Nanobody variants against a Paracoccaceae RNA-binding protein

A loop lysine, flanked in space by arginines, was the most distinctive residue of the site on this target, an RNA-binding protein from Paracoccaceae (possibly a single domain of it). Around it lay a partly hydrophobic sheet surface and a short helix. All structures and binding effects here were computed rather than measured, so they may be mistaken.

Target sequence: MAETPEPQALRLDKWLFHIRAFKTRGLAAARIEGGGVRVNGQPVRKPGRSIRPGDQITLSAKGQLRALRVIGLGVRRGPASEAQALYEDLDEG

Starting nanobody: QLQLVESGGGLVQAGGSMRLSCAASRNIGGLEIGWHRQAPGKQRELVAKIHLWDLDYADSVKGRFTISRDNTKNTVYLQMNSLKVEDTAVYYCAAFSSRYSATYWGQGTQVTVSS

This is the structural model for those sequences.
């Protein structure tokens, strides 16, 4: 058996939906297209940008700035407990 | 340990406005934060919640109440407009953390809406 599976990737808009950052995938895509999202420090405007565990996502929307580390990609948009397991809040002091 | 302290409640005339504040003892930006209320003789009910940029409201308050946060102050707000007598309740701030498998509650603040 493999020690670990190969890393997977997921579209940024889908990941933001899985973590419950936005109510719908469309809202996540619109935020990305509108600017204010960075992946590993680089601005990204393509909702289909692939991200992987370990990536750092910075989001600025509606007067809030948040830095998150990708912990998991998830298979669905689940409840808050499942969503919170997919990221680490880098701004948590 | 996370501590939540509500403030801003009081007496207000129907049709008026009031803003509640929930001050947290630490950064809560990654958590699901909500306002709940309990009127005399009723069960506690969710009023509004916020997780990152996902906002949800009870139908009875949509269009009248707004939840927001200021992460630089570790504070969540509930702006209540067009208040009605039926909004009279003790309002509680709550935060859910998956990391600790726990929900943290404040002490509550009384909101009384007079006709």
């Amino acid at each position: 058996m493999a020690e670990t599976p190969e890393p997977q990737a997921l579209r940024l808009d889908k990941w933001l939906f899985h973590i419950r950052a936005f109510k719908t995938r469309g809202l996540a895509a619109a935020r990305i297209e509108g600017g204010g999202v960075r992946v590993n420090g680089q601005p990204v405007r393509k909702p289909g940008r692939s991200i992987r565990p370990g990536d750092q996502i910075t989001l600025s929307a509606k007067g809030q700035l948040r830095a998150l580390r990708v912990i998991g990609l998830g298979v669905r948009r689940g409840p808050a407990s499942e969503a919170q397991a997919l990221y680490e809040d880098l701004d948590e002091g | 340990q996370l501590q939540l302290v509500e403030s801003g409640g009081g007496l207000v005339q129907a049709g008026g406005s009031m803003r509640l504040s929930c001050a947290a003892s630490r950064n809560i930006g990654g958590l699901e934060i909500g306002w709940h209320r309990q009127a005399p003789g009723k069960q506690r009910e969710l009023v509004a919640k916020i997780h990152l940029w996902d906002l949800d409201y009870a139908d009875s308050v949509k269009g009248r109440f707004t939840i927001s946060r200021d992460n630089t102050k570790n504070t969540v707000y509930l702006q209540m407009n067009s208040l009605k007598v039926e909004d009279t309740a003790v309002y509680y701030c709550a935060a859910f953390s998956s990391r600790y498998s726990a929900t943290y509650w404040g002490q509550g603040t009384q909101v009384t809406v007079s006709s």

Numbering runs sequentially along each chain, with no antibody scheme. In the starting model, the binder's CDR2 lay along the loop carrying that lysine, Lys23, while CDR1 met the target from Tyr87 to Glu92 and CDR3 covered the helix around Gln84. Each variant made one edit to the baseline, meaning the best design up to that point.

1. Changing binder aspartate 54 to glutamate was predicted to weaken binding greatly. In CDR2, Asp54 had formed salt bridges with target Arg20, Lys23 and Arg77, rested against Phe22 and Lys23, and paired its backbone with that of Ala21. The variant could not be placed reliably on the target. Glutamate keeps the charge, so its extra length was probably the difficulty.

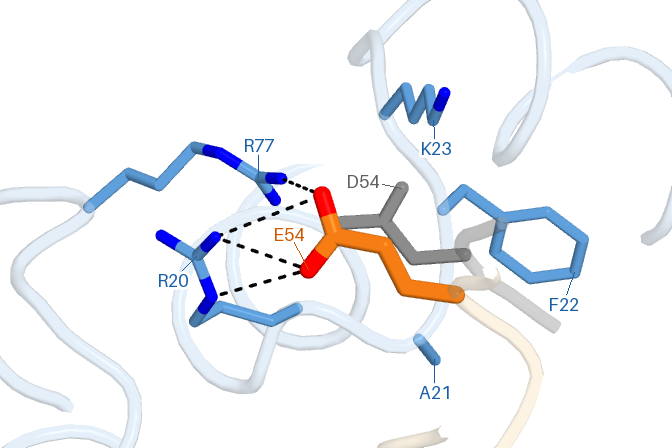
Aspartate 54 to glutamate, with the old side chain in gray, the new one in orange, and target Arg20, Ala21, Phe22, Lys23 and Arg77 in blue. Each close-up shows one of several predicted models, with close polar atoms joined by dashes; the discussion ignores those that don't recur across predictions.

2. Aspartate 54 to asparagine made the nanobody far less likely to bind, by the model, and left no trustworthy complex to inspect. Asparagine is about the size of aspartate but neutral, so it cannot form salt bridges with the target's basic cluster. Together with the glutamate result, this suggested that both charge and reach mattered.

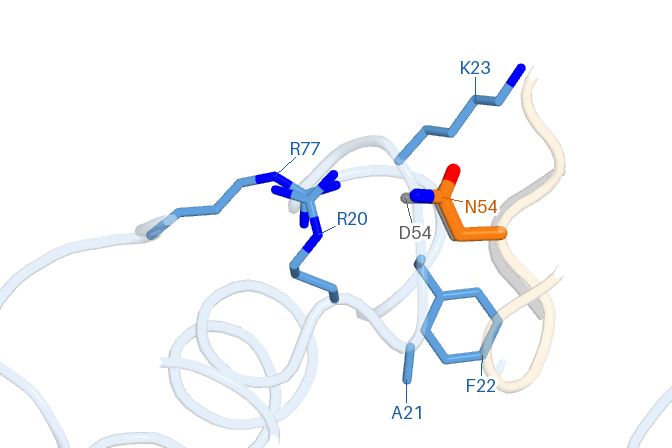
Aspartate 54 to asparagine, beside target Arg20, Lys23 and Arg77.

3. In CDR1, glycine 30 to tyrosine was predicted to be very harmful. The glycine backbone had hydrogen-bonded to target Tyr87 and Asp89, and with tyrosine the binding arrangement became uncertain. Having no side chain lets glycine approach a strand closely, and a large ring may have prevented that.

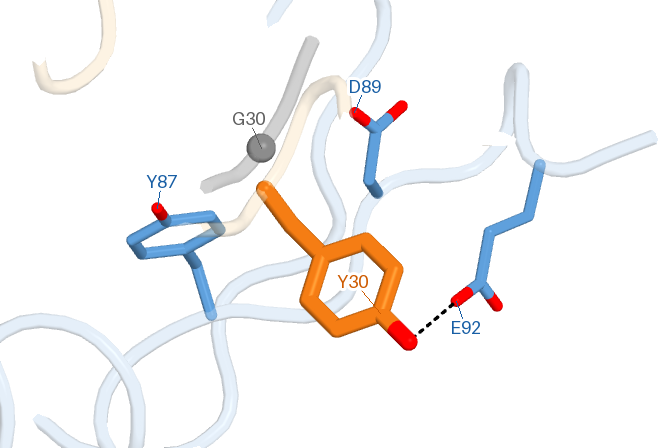
Glycine 30 to tyrosine, with target Tyr87, Asp89 and Glu92.

4. The CDR3 edit phenylalanine 96 to aspartate was predicted to weaken binding sharply. Phe96 had lain against Ala80, Ser81 and Gln84 of the target helix, with a hydrogen bond from its backbone to Gln84. No dependable placement emerged for the variant. It likely lost the ring's broad cover of the helix while putting a charge where it would be costly to bury.

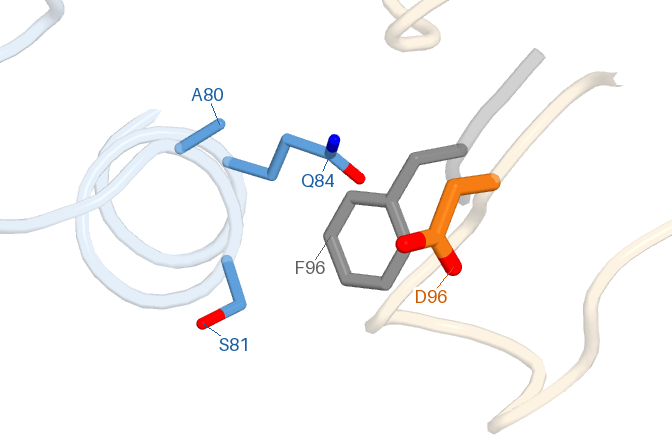
Phenylalanine 96 to aspartate, next to target Ala80, Ser81 and Gln84.

5. With glycine 29 to valine, in CDR1, the design was much less likely to bind, by the model. Gly29 had only grazed target Arg66 and Asp89, and the variant had no convincing docked structure, so the contacts did not explain the loss. The loop may have needed a backbone shape that a branched residue adopts poorly. The starting design remained the baseline.

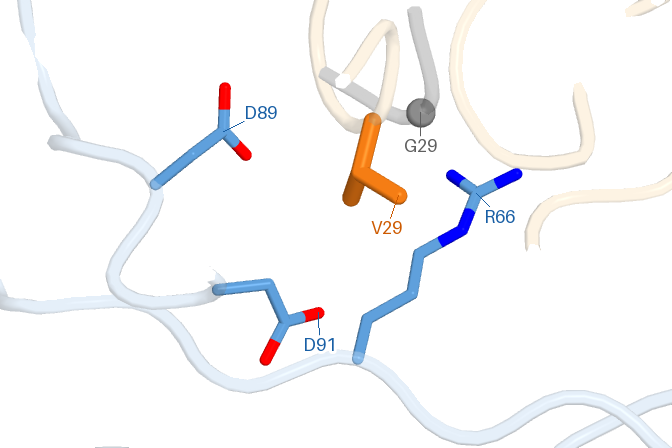
Glycine 29 to valine, near target Arg66, Asp89 and Asp91.

6. Changing serine 98 to alanine in CDR3 was predicted to strengthen binding, and this variant became the baseline. The serine's hydrogen bond to the backbone of target Ser81 disappeared, but alanine still sat against Ser81 and Gln84 and kept the main-chain hydrogen bond to Gln84. Perhaps the hydroxyl had cost more in shed water than its bond repaid.

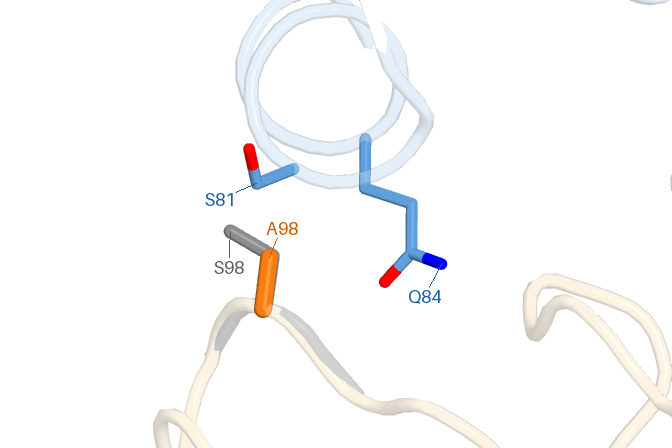
Serine 98 to alanine, with target Ser81 and Gln84.

7. Leucine 55 to tyrosine, in CDR2, was predicted to be harmless but brought no clear gain, so leucine stayed. Either residue hydrogen-bonded to target Lys23 through its backbone, an interaction that needs no particular side chain. The tyrosine also reached target Lys62, which apparently added little.

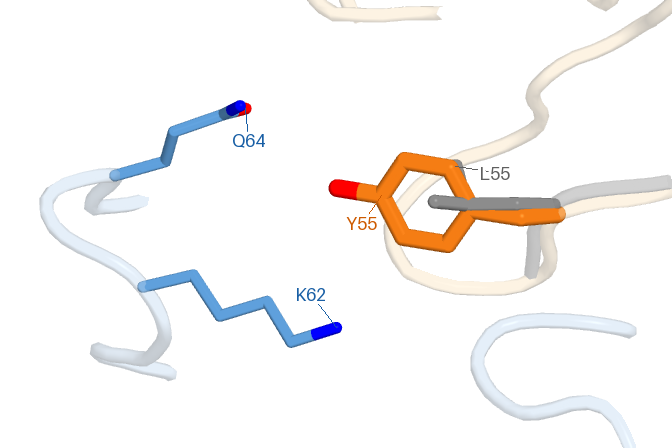
Leucine 55 to tyrosine, near target Lys62 and Gln64.

8. The CDR3 edit tyrosine 100 to glutamate was predicted to be helpful and was carried forward alongside Ala98. Neither residue made lasting contact with the target, so the interface offered no direct explanation. An effect on loop shape or a long-range attraction to this arginine-rich target was possible.

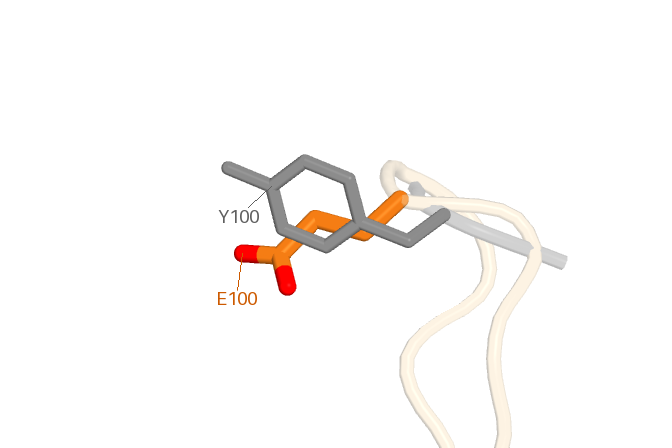
Tyrosine 100 to glutamate, with no target residue near enough to be drawn.

9. With tryptophan 53 to phenylalanine, in CDR2, the nanobody was more likely to bind, by the model, and the edit joined the baseline. Phenylalanine kept the backbone pairing with target Ala21 and the hydrophobic contact with Phe22, Leu59 and Ala61. It gave up tryptophan's contacts with Lys62, Gln64 and Arg66 and its hydrogen bond to the Ala61 backbone. Nearby, binder His51 regained a hydrogen bond to the target Ile19 backbone, also seen in the starting model. The smaller ring may have let the loop settle better despite touching less surface.

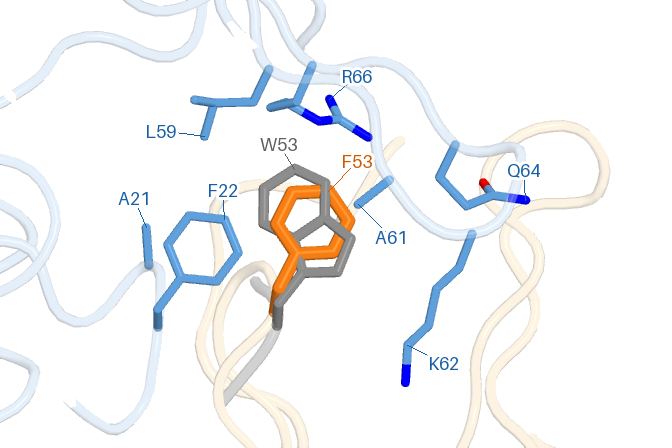
Tryptophan 53 to phenylalanine, among target Ala21, Phe22, Leu59, Ala61, Lys62, Gln64 and Arg66.

10. Aspartate 54 to isoleucine was predicted to be highly harmful and was not kept. Isoleucine still lay against the target loop from Arg20 to Lys23, but the salt bridges and the backbone pairing with Ala21 were gone. Binder His51 also lost its bond to Ile19 and its packing against Tyr87. Binder Lys49 no longer sat near the like charge of target Arg20, yet neither that relief nor the nonpolar contact seemed able to replace the carboxylate.

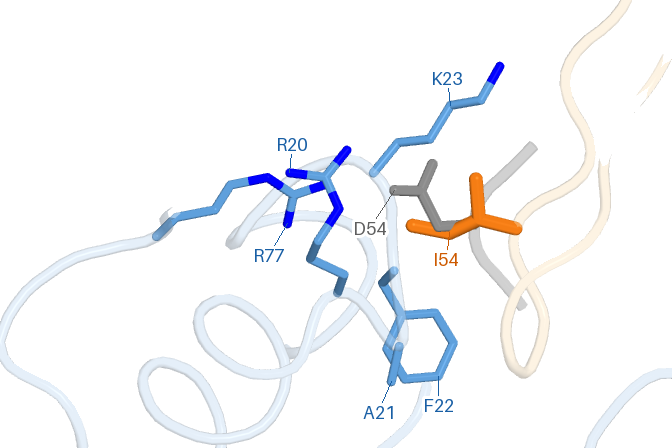
Aspartate 54 to isoleucine, with target Arg20, Ala21, Phe22, Lys23 and Arg77.

11. Changing histidine 51 to threonine in CDR2 was predicted to weaken binding severely. His51 had linked separate parts of the target, hydrogen-bonding to the backbones of Ile19 and Arg20 and to Tyr87 while nestling against Arg20 and Tyr87. The model could not settle on a complex for the variant. Threonine was probably too short to span that gap.

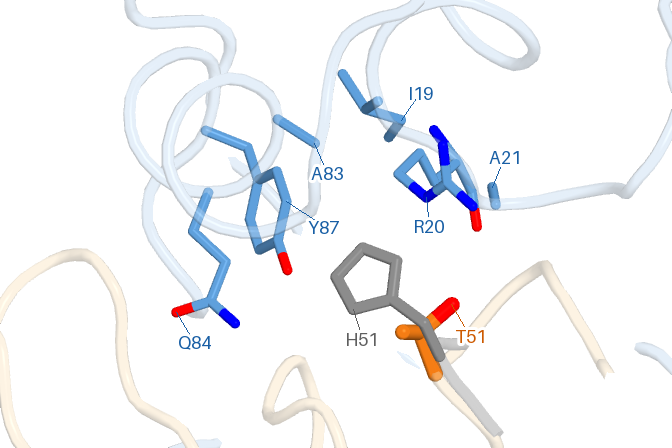
Histidine 51 to threonine, overlaid on the earlier design's pose, with target Ile19, Arg20 and Tyr87.

12. Histidine 51 to tyrosine left the design far less likely to bind, by the model, so histidine stayed. Again the nanobody's position was uncertain. Tyrosine offers a ring and a polar group, but it is longer and lacks the ring nitrogens, so it presumably could not reproduce histidine's bonds between target Ile19, Arg20 and Tyr87.

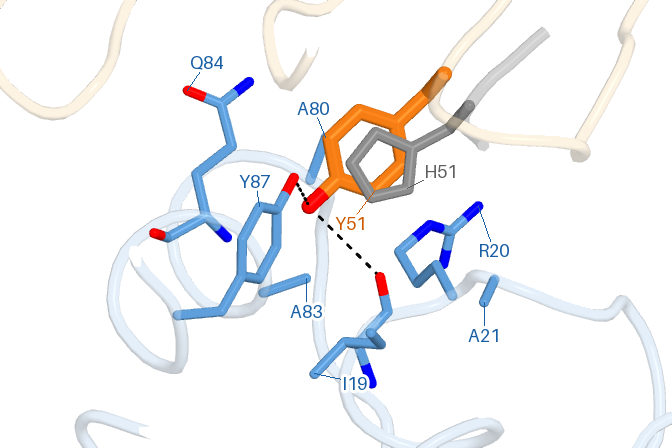
Histidine 51 to tyrosine, near target Ile19, Arg20, Gln84 and Tyr87.

13. In CDR3, alanine 98 to aspartate was predicted to be very harmful and was dropped. Alanine had rested on target Ser81 and Gln84 with its backbone bonded to Gln84, whereas the variant gave no reliable interface. As at binder position 96, a carboxylate seemed ill suited to a helix face with no positive charge to balance it.

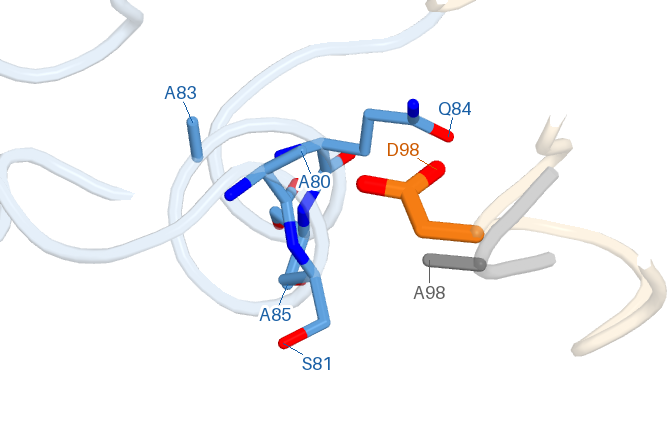
Alanine 98 to aspartate, superimposed on the earlier design's pose, with target Ser81, Gln84 and Ala85.

14. Alanine 98 to tyrosine was predicted to strengthen binding, and tyrosine replaced alanine in the baseline. It preserved the contacts with target Ser81 and Gln84, including the backbone hydrogen bond, and extended to Ala85. Neighbouring binder Arg99 gained a hydrogen bond to the Gln84 backbone. Wider cover of the helix plausibly explained the gain, and the room for a ring suggested that aspartate's problem had been charge rather than size.

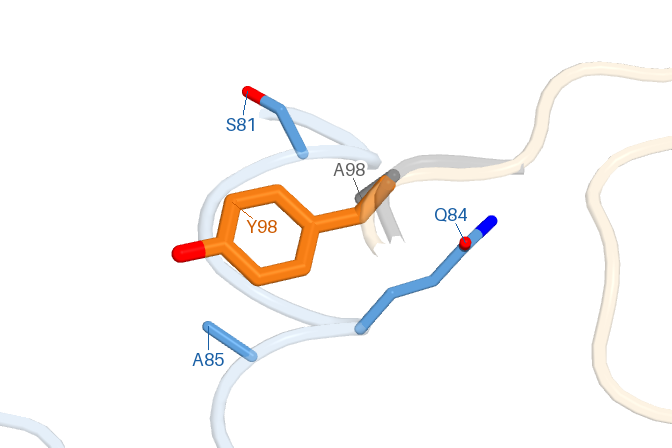
Alanine 98 to tyrosine, beside target Ser81, Gln84 and Ala85.

15. Phenylalanine 96 to tyrosine left the design about as likely to bind, by the model, and the baseline kept phenylalanine. Both rings covered target Ala80, Ser81 and Gln84, and the backbone bond to Gln84 persisted, suggesting that the ring was what mattered. Elsewhere, binder Asp54 lost its salt bridge to target Arg20 without an evident net cost.

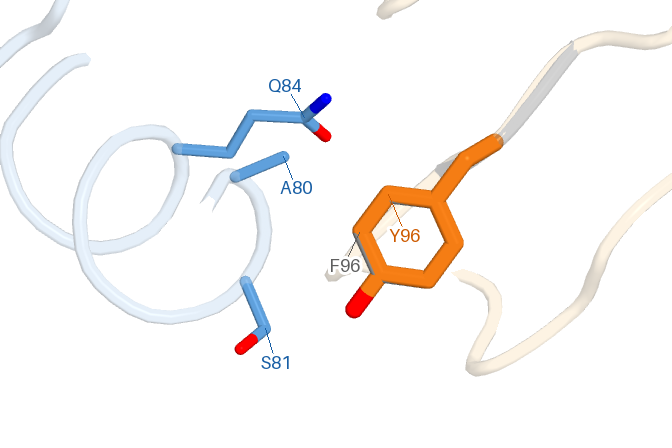
Phenylalanine 96 to tyrosine, with target Ala80, Ser81 and Gln84.

16. The CDR2 edit leucine 52 to glutamine was predicted to weaken binding greatly and was discarded. In the baseline, Leu52 had tucked against target Ile19, Ala21 and Tyr87. The variant could not be docked with confidence, probably because a polar amide was a poor match for that largely nonpolar patch.

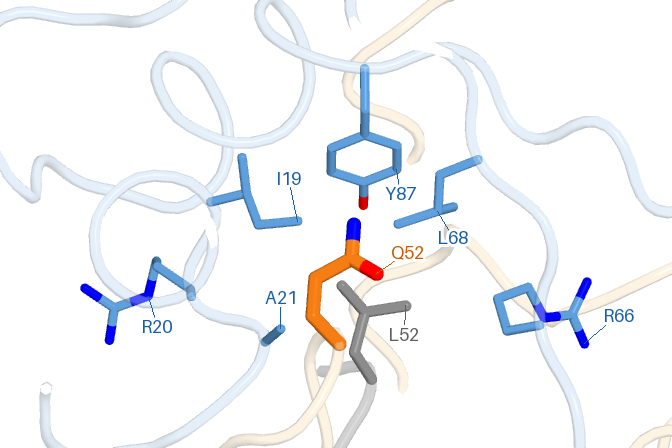
Leucine 52 to glutamine, laid over the earlier design's pose, with target Ile19, Ala21, Leu68 and Tyr87.

The best design overall was variant 14, which was far more likely to bind than the start, by the model. Its net edits were tryptophan 53 to phenylalanine, serine 98 to tyrosine and tyrosine 100 to glutamate.

Final nanobody: QLQLVESGGGLVQAGGSMRLSCAASRNIGGLEIGWHRQAPGKQRELVAKIHLFDLDYADSVKGRFTISRDNTKNTVYLQMNSLKVEDTAVYYCAAFSYRESATYWGQGTQVTVSS

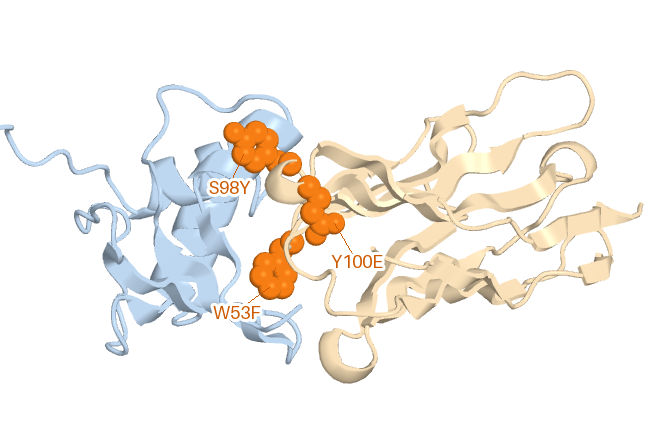
The whole final complex, with the target in pale blue, the binder in pale orange and the side chains that differ from the start as orange spheres.

Against this target, the predictions favored a closely fitted CDR2: histidine at 51 to link the target's Ile19 and Arg20 backbone with Tyr87, nonpolar leucine at 52, phenylalanine over tryptophan at 53, and aspartate at 54 facing the basic cluster around Lys23. In CDR3 they favored aromatic rings on the target helix, with phenylalanine or tyrosine at 96 and tyrosine at 98. Glutamate was preferred to tyrosine at 100 for no visible structural reason, while position 55 accepted leucine or tyrosine. They argued against adding bulk at binder Gly29 or Gly30, swapping His51 for a shorter or longer side chain, making position 52 polar, altering the length or charge of Asp54, and placing aspartate against the helix at 96 or 98.